The target is a HypC/HybG/HupF family chaperone from Thermus, a small protein involved in hydrogenase formation.

Target sequence: MCLAIPGRIVELLDENDHFAVVEVAGVRRKINVDLLKQEGVRPGDWVLIHVGFAMSKVSEEQAQAQLRLLAMLDEEAQAVEEVQGYRFD

Starting nanobody: QVQLQESGGGLVQAGGSLRLSCAASGSISGVDGITWYRQAPGKQREWVATMLGEGMLFYASSVEGRFTLSRDNAKNTVYLQMNSLKPEDTAVYYCNLLRDDDAYWGQGTQVTVSS

A model of the two together, with the target as the first chain:
Amino acid sequence: MCLAIPGRIVELLDENDHFAVVEVAGVRRKINVDLLKQEGVRPGDWVLIHVGFAMSKVSEEQAQAQLRLLAMLDEEAQAVEEVQGYRFD
Amino acid sequence: QVQLQESGGGLVQAGGSLRLSCAASGSISGVDGITWYRQAPGKQREWVATMLGEGMLFYASSVEGRFTLSRDNAKNTVYLQMNSLKPEDTAVYYCNLLRDDDAYWGQGTQVTVSS
């Protein structure tokens, strides 16, 4: 299962609401929100993002839990990379 | 720096079919997604259908069951097969390609469905 990345909607880019600016880990990115059209999205909403597309709306609690999971996985990957990068050249 | 060109639009009677093409100037096998939109005169641009890069398909409820997305990676082309067309489907249809936070648009192709 691919882990989606949480982001918070900052603004909608047009009156048609096809794209939004979403803040992802402190970086603002343009995200397509068409898959959430029926539910609607507003600034302040949290969404899970898959490769440039918002897939679902989530609560802030769910978003923070996902961010903690991603941070834990990143620390494990960095630890493995440091061990694998150590070599006698 | 992807350029898109839509084609296949035209005049068709209600109940008929058309197939739209969206040809890209580069490979489509690495894109984030390709989306069709449509805009009728005096109305907002409406989402029609999306193909994600890995092949997942999503349709607006107004076209589900009548429209079908497909692609030909060798030709760098995405297709929108439109069956059982209704006068309400009359619009300019636009293709949009999303890659690495960049959105690319075609010029549009007119579809007119007469009753």

The site spans strands and loops of the target, where the hydrophobic Phe19, Leu35, Val51, Phe53 and Met55 lie alongside the polar Arg29, Asn32, Asp34 and His50. Numbering is sequential along each chain and follows no antibody scheme. All structures and binding outcomes here are predicted by computation, and none is measured. Every replacement is made in the binder, starting from the best design so far, called the working design.

## Step 1: positions 35, 54, 58 and 98

This step puts asparagine in place of Thr35, aspartate in place of Glu54, tyrosine in place of Phe58 and isoleucine in place of Leu98. On the target, Thr35 grazes Asn32, Asp34 and Phe53, Glu54 hydrogen-bonds to His50, Phe58 rests on Leu35, and Leu98 meets Phe19, Gly52 and Phe53. The predicted affinity falls far below that of the working design. No reliable pose emerges, and the cause cannot be narrowed to one replacement.

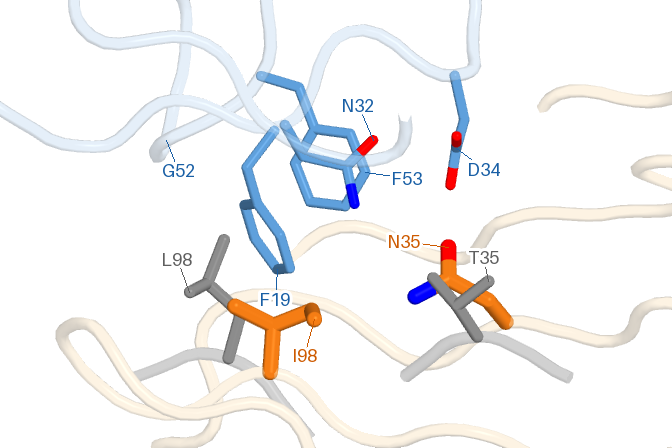
Isoleucine 98 and asparagine 35 near target Phe19, Asn32 and Phe53, with old side chains gray, new ones orange and target residues blue. Throughout, dashed lines are the polar contacts of just the one model drawn; the discussion ignores those that don't recur across predictions.

## Step 2: positions 50 and 98

Arginine goes in place of Thr50, which contacts target Phe53, and valine in place of Leu98, which lies against target Phe19, Gly52 and Phe53. Modelled affinity turns out much lower. The binder's placement becomes uncertain, perhaps because arginine brings charge to an aromatic surface while valine covers less of it.

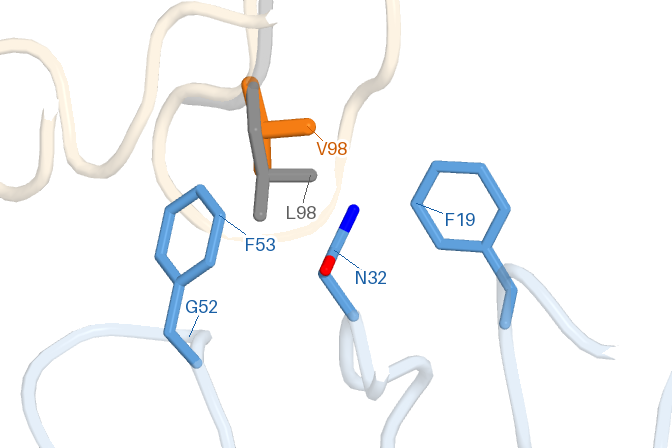
Valine 98, laid onto the earlier pose, near target Phe19, Gly52 and Phe53.

## Step 3: positions 52 and 54

In CDR2, isoleucine stands in place of Leu52, which touches target Phe53 and Met55, and lysine in place of Glu54, the partner of target His50. The pair is predicted to make a tighter binder and enters the working design. Isoleucine keeps both hydrophobic contacts, while lysine finds no lasting partner. The contacts do not explain the gain, but the hydrogen bond appears dispensable.

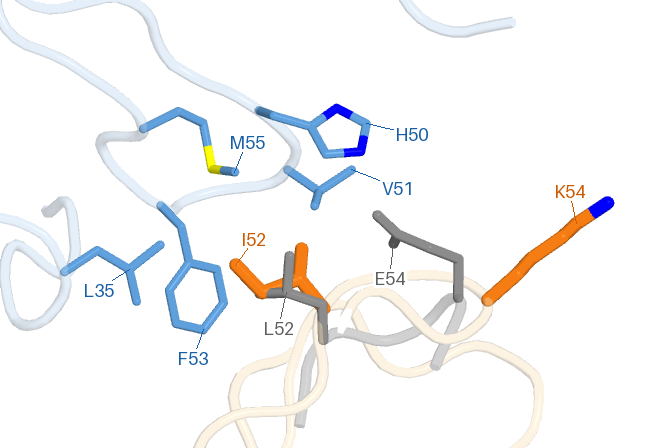
Isoleucine 52 and lysine 54 near target His50, Phe53 and Met55.

## Step 4: positions 53 and 56

Alanine is set in place of Gly53, which brushes target Val51, and valine in place of Met56, at the fringe of target His50 and Met55. The computed affinity trails that of the working design by a wide margin. No dependable complex forms. Such light contacts hardly account for this, and a change in CDR2 shape is one possibility.

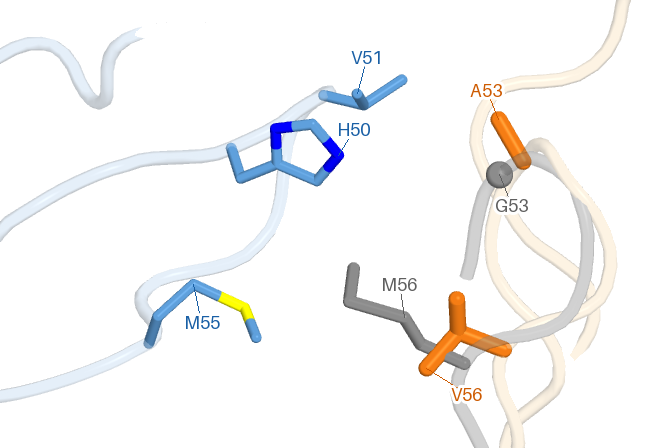
Valine 56 and alanine 53 near target His50, Val51 and Met55.

## Step 5: positions 33 and 52

Here arginine appears in place of Gly33, which just reaches target Phe53, and tyrosine in place of Ile52, which sits on target Phe53 and Met55. Predicted affinity drops sharply. The pose is unresolved, and since both newcomers are larger, crowding around target Phe53 is plausible.

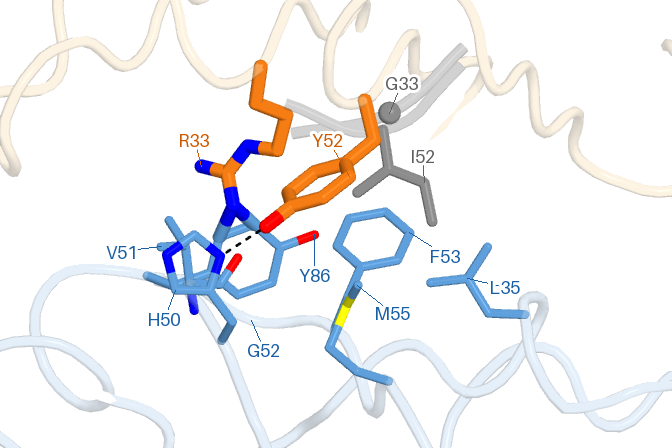
Tyrosine 52 and arginine 33 near target Val51, Phe53 and Met55.

## Step 6: positions 52, 56, 101 and 103

The replacements are asparagine in place of Ile52, glutamine in place of Met56, glutamine in place of Asp101 and glutamate in place of Ala103. The first two old residues adjoin target Met55, Asp101 forms a salt bridge with target Arg29, and Ala103 touches target Phe19. The result is expected to be a far looser binder. It has no settled pose, possibly because nonpolar surfaces turn polar just as the bridge loses its negative charge.

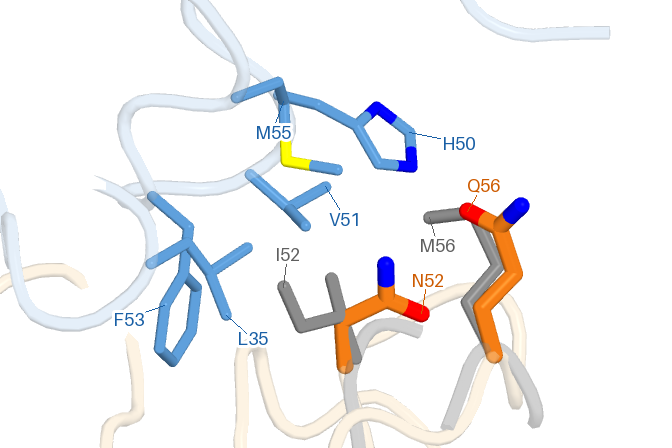
Asparagine 52 and glutamine 56, laid onto the earlier pose, near target His50, Phe53 and Met55.

## Step 7: positions 33 and 53

Tyrosine goes in place of Gly33 and leucine in place of Gly53, residues that skim target Phe53 and Val51 respectively. The modelled affinity lies well short of the working design's. No convincing arrangement is found. Either glycine may provide clearance or backbone freedom that these bulky residues remove.

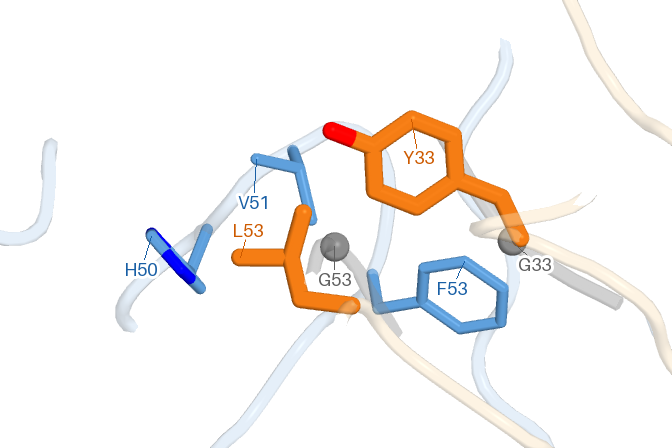
Tyrosine 33 and leucine 53 near target His50, Val51 and Phe53.

## Step 8: positions 35 and 50

This step pairs asparagine in place of Thr35, lightly touching target Asp34 and Phe53, with phenylalanine in place of Thr50, which lies against target Phe53. Computed affinity proves much lower, with no trustworthy pose. The added ring may not fit, although asparagine 35, shared with step 1, is equally suspect.

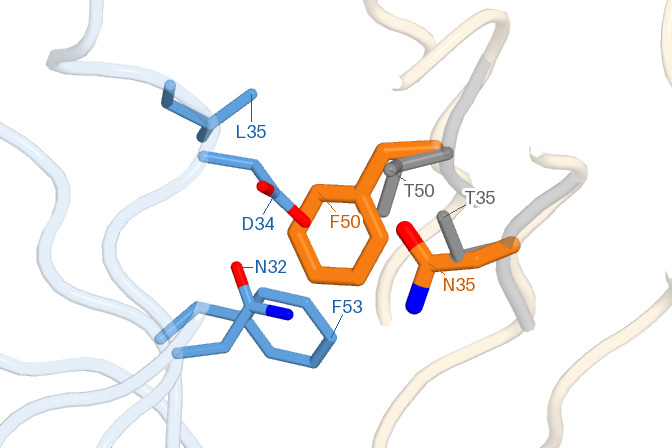
Phenylalanine 50 and asparagine 35, laid onto the earlier pose, near target Asn32, Asp34 and Phe53.

## Step 9: positions 32 and 98

Asparagine stands in place of Asp32, a contact of target Val51, and isoleucine in place of Leu98, now resting on target Gly52 and Phe53. These changes are predicted to loosen binding. Asparagine still meets target Val51, while isoleucine touches target Phe19, Asn32 and Phe53 but leaves Gly52. Branching near the backbone may suit position 98 poorly, or the lost charge at 32 may matter.

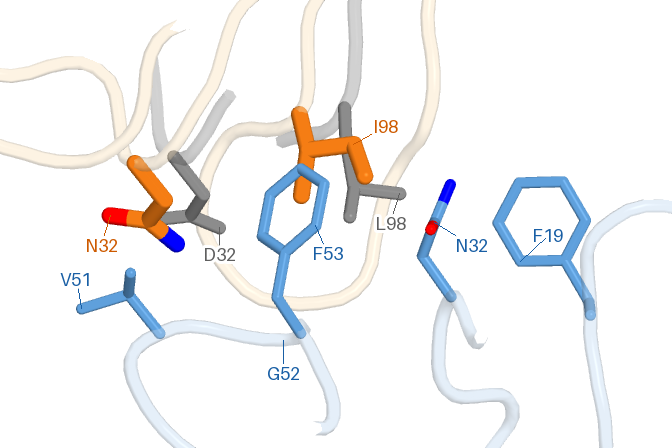
Isoleucine 98 and asparagine 32 near target Phe19, Val51 and Phe53.

## Step 10: positions 58 and 98

Leucine is set in place of Phe58, which covers target Leu35 and Met55, and arginine in place of Leu98, beside target Gly52 and Phe53. The expected affinity is far beneath that of the working design. The binder finds no clear position, conceivably because burying arginine against a hydrophobic patch is costly, or because leucine cannot match the ring's coverage.

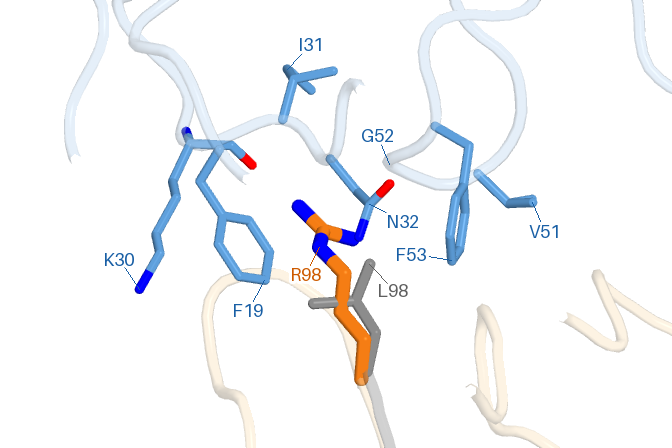
Arginine 98, laid onto the earlier pose, near target Phe19, Ile31 and Phe53.

## Step 11: positions 33, 50, 58 and 101

The variant has alanine in place of Gly33, methionine in place of Thr50, tyrosine in place of Phe58 and alanine in place of Asp101. On the target, Gly33 and Thr50 border Phe53, Phe58 meets Leu35 and Met55, and Asp101 pairs with Arg29. Predicted affinity comes out far lower, and no pose is credible. Alanine cannot form the salt bridge, though tighter space around target Phe53 could also contribute.

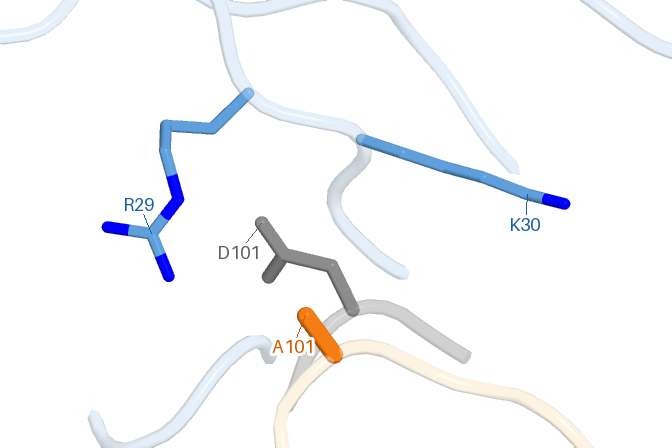
Alanine 101, laid onto the earlier pose, near target Arg29 and Lys30.

## Step 12: positions 32 and 33

In CDR1, threonine goes in place of Asp32, against target Val51, and leucine in place of Gly33, at the edge of target Phe53. The modelled binder is much looser and lacks a defined pose. Every replacement of Gly33 so far accompanies a large loss, suggesting little room there, though none is made alone.

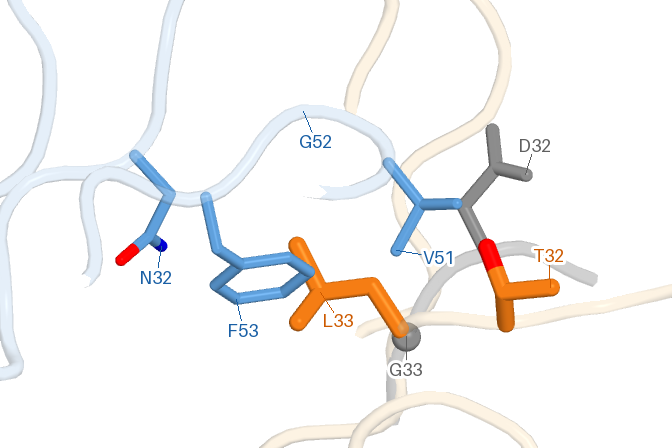
Leucine 33 and threonine 32, laid onto the earlier pose, near target Val51, Gly52 and Phe53.

## Step 13: positions 53, 54, 58 and 102

This step combines asparagine in place of Gly53, aspartate in place of Lys54, tyrosine in place of Phe58 and glutamate in place of Asp102. Gly53 grazes target Val51 and Phe58 covers target Leu35 and Met55, while the other two have no stable partner. The predicted affinity exceeds that of the working design, and all four are carried forward.

Aspartate hydrogen-bonds to target His50, tyrosine preserves the ring's contacts, and binder Gln44 gains a contact with target Asn16. Asparagine and glutamate make no consistent contact. The restored bond may help, and asparagine readily adopts glycine-like backbone angles, which could distinguish it from alanine and leucine. Aspartate 54 and tyrosine 58 both occur in step 1, so that loss probably arises from their companions.

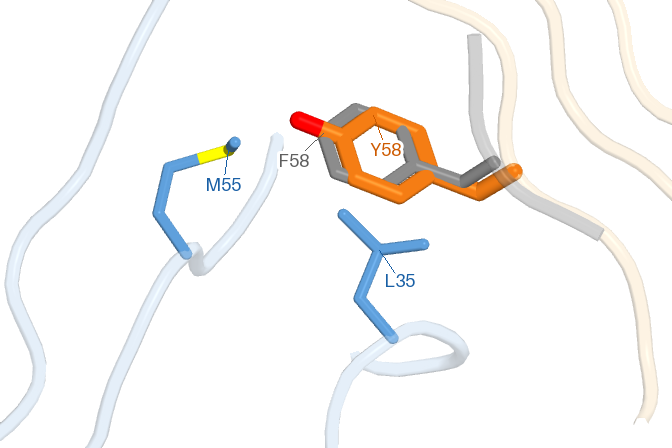
Tyrosine 58 near target Leu35 and Met55.

## Step 14: positions 33, 58, 101 and 103

Arginine appears in place of Gly33, tryptophan in place of Tyr58, and tyrosine in place of both Asp101 and Ala103. On the target, these positions respectively skim Phe53, cover Leu35 and Met55, pair with Arg29 and touch Phe19. Computed affinity falls steeply. The pose is indeterminate, plausibly because every side chain grows and the salt bridge cannot form.

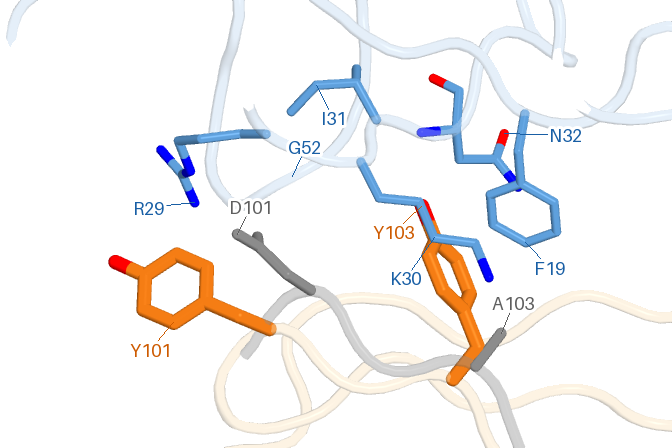
Tyrosines 101 and 103, laid onto the earlier pose, near target Phe19 and Arg29.

## Step 15: positions 32 and 101

Glutamate stands in place of Asp32, beside target Val51, and arginine in place of Asp101, the partner of target Arg29. The prediction is a far looser binder.

The pose shifts. Glutamate touches target Val51 and Tyr86, while arginine meets target Glu82, Gly85 and Tyr86, with a backbone hydrogen bond to Arg87. Binder Leu98 leaves target Gly52 and gains Tyr86 and Phe88, and binder Ala103 loses target Phe19. Repulsion from target Arg29 may drive the move, and the new contacts apparently fail to compensate.

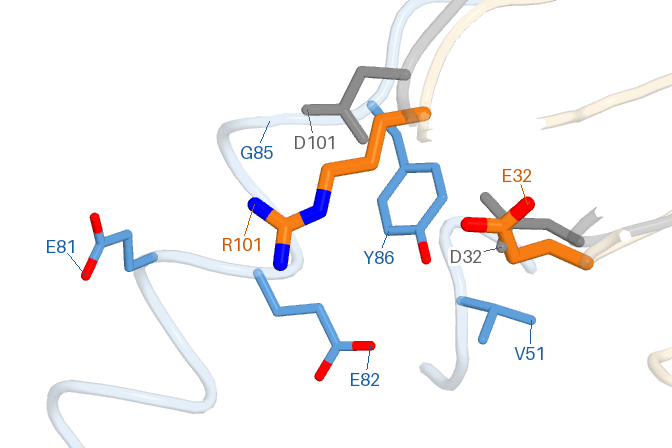
Arginine 101 and glutamate 32 near target Val51, Glu82 and Tyr86, with the old binder laid onto the new pose.

## Step 16: positions 35 and 98

Methionine goes in place of Thr35, only glancing off target Asn32, Asp34 and Phe53, and phenylalanine in place of Leu98, on target Gly52 and Phe53. The modelled affinity surpasses that of the working design, which takes up both replacements.

Methionine lies against target Phe19 and Phe53, and phenylalanine spans target Phe19, Lys30, Ile31, Gly52 and Phe53. Binder Tyr58 loses target Met55, and binder Asp101 packs less closely against target Arg29 but keeps the salt bridge. A flexible nonpolar chain and a flat ring probably fill this aromatic patch more completely, though their contributions cannot be separated.

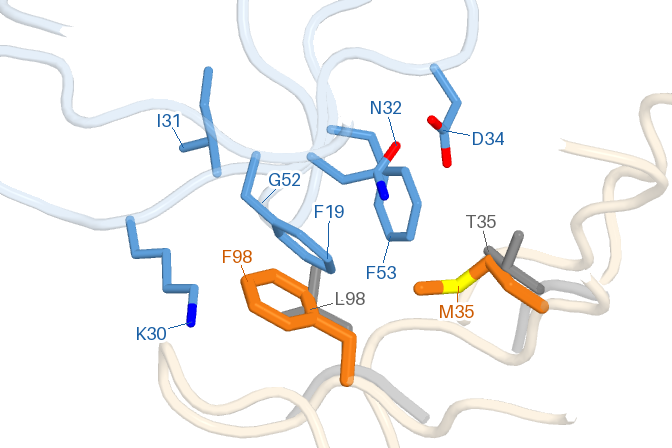
Phenylalanine 98 and methionine 35 near target Phe19, Ile31 and Phe53.

## Step 17: positions 50 and 101

Tyrosine is set in place of Thr50, against target Phe53, and tryptophan in place of Asp101, which pairs with target Arg29. Predicted affinity turns out much lower.

Tyrosine keeps target Phe53 and hydrogen-bonds to target Asn32 and Asp34, while tryptophan lies on target Arg29, Ile31 and Gly52. However, the salt bridge disappears, and binder Asp32, Asp54 and Phe98 lose target Val51, His50 and Ile31 respectively. The large rings seem to gain contacts at the expense of the surrounding fit.

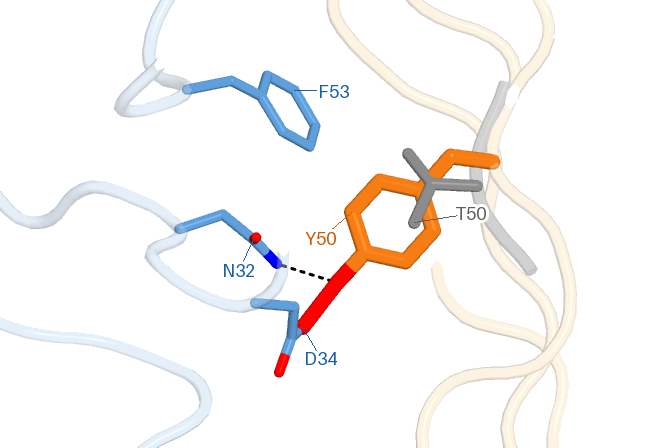
Tyrosine 50 near target Asn32, Asp34 and Phe53.

## What the target favors

The best design overall is that of step 16, which also carries the changes from steps 3 and 13, with aspartate superseding lysine at 54. It is predicted to bind far better than the starting nanobody, with moderate confidence in the interface.

Final sequence: QVQLQESGGGLVQAGGSLRLSCAASGSISGVDGIMWYRQAPGKQREWVATMINDGMLYYASSVEGRFTLSRDNAKNTVYLQMNSLKPEDTAVYYCNLFRDDEAYWGQGTQVTVSS

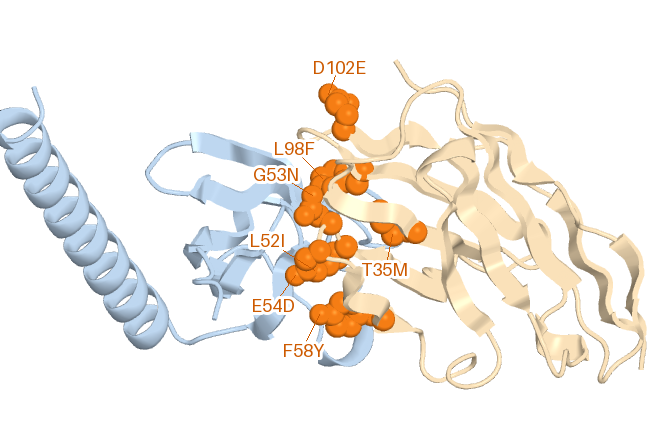
The final complex, with the target pale blue, the binder pale orange and side chains that differ from the start as orange spheres.

The predictions favor a hydrophobic center over target Phe19 and Phe53, supplied by the binder's Met35 and Phe98, with compact Thr50, Ile52 and Ala103 alongside. An aromatic ring at binder position 58 and framework Trp47 cover target Leu35. Around this center, binder Asp101 pairs with target Arg29, and the untested framework residues Tyr37 and Arg45 hydrogen-bond to target Asn32, Asp34 and the His18 backbone. Binder Asp54 bonds to target His50, though lysine is also tolerated there, and binder Asp32 and Asn53 flank target Val51.

Because replacements always come in groups, the cautions are inferences. The predictions disfavor replacing the binder's Gly33, Asp32 or Met56, enlarging Thr50 or Ala103, and removing the negative charge at 101. They also weigh against asparagine at 35, tyrosine or asparagine at 52, alanine or leucine at 53, leucine or tryptophan at 58, and valine, isoleucine or arginine at 98. Added bulk is favored chiefly at 35 and 98, where it is nonpolar and meets the target's two phenylalanines.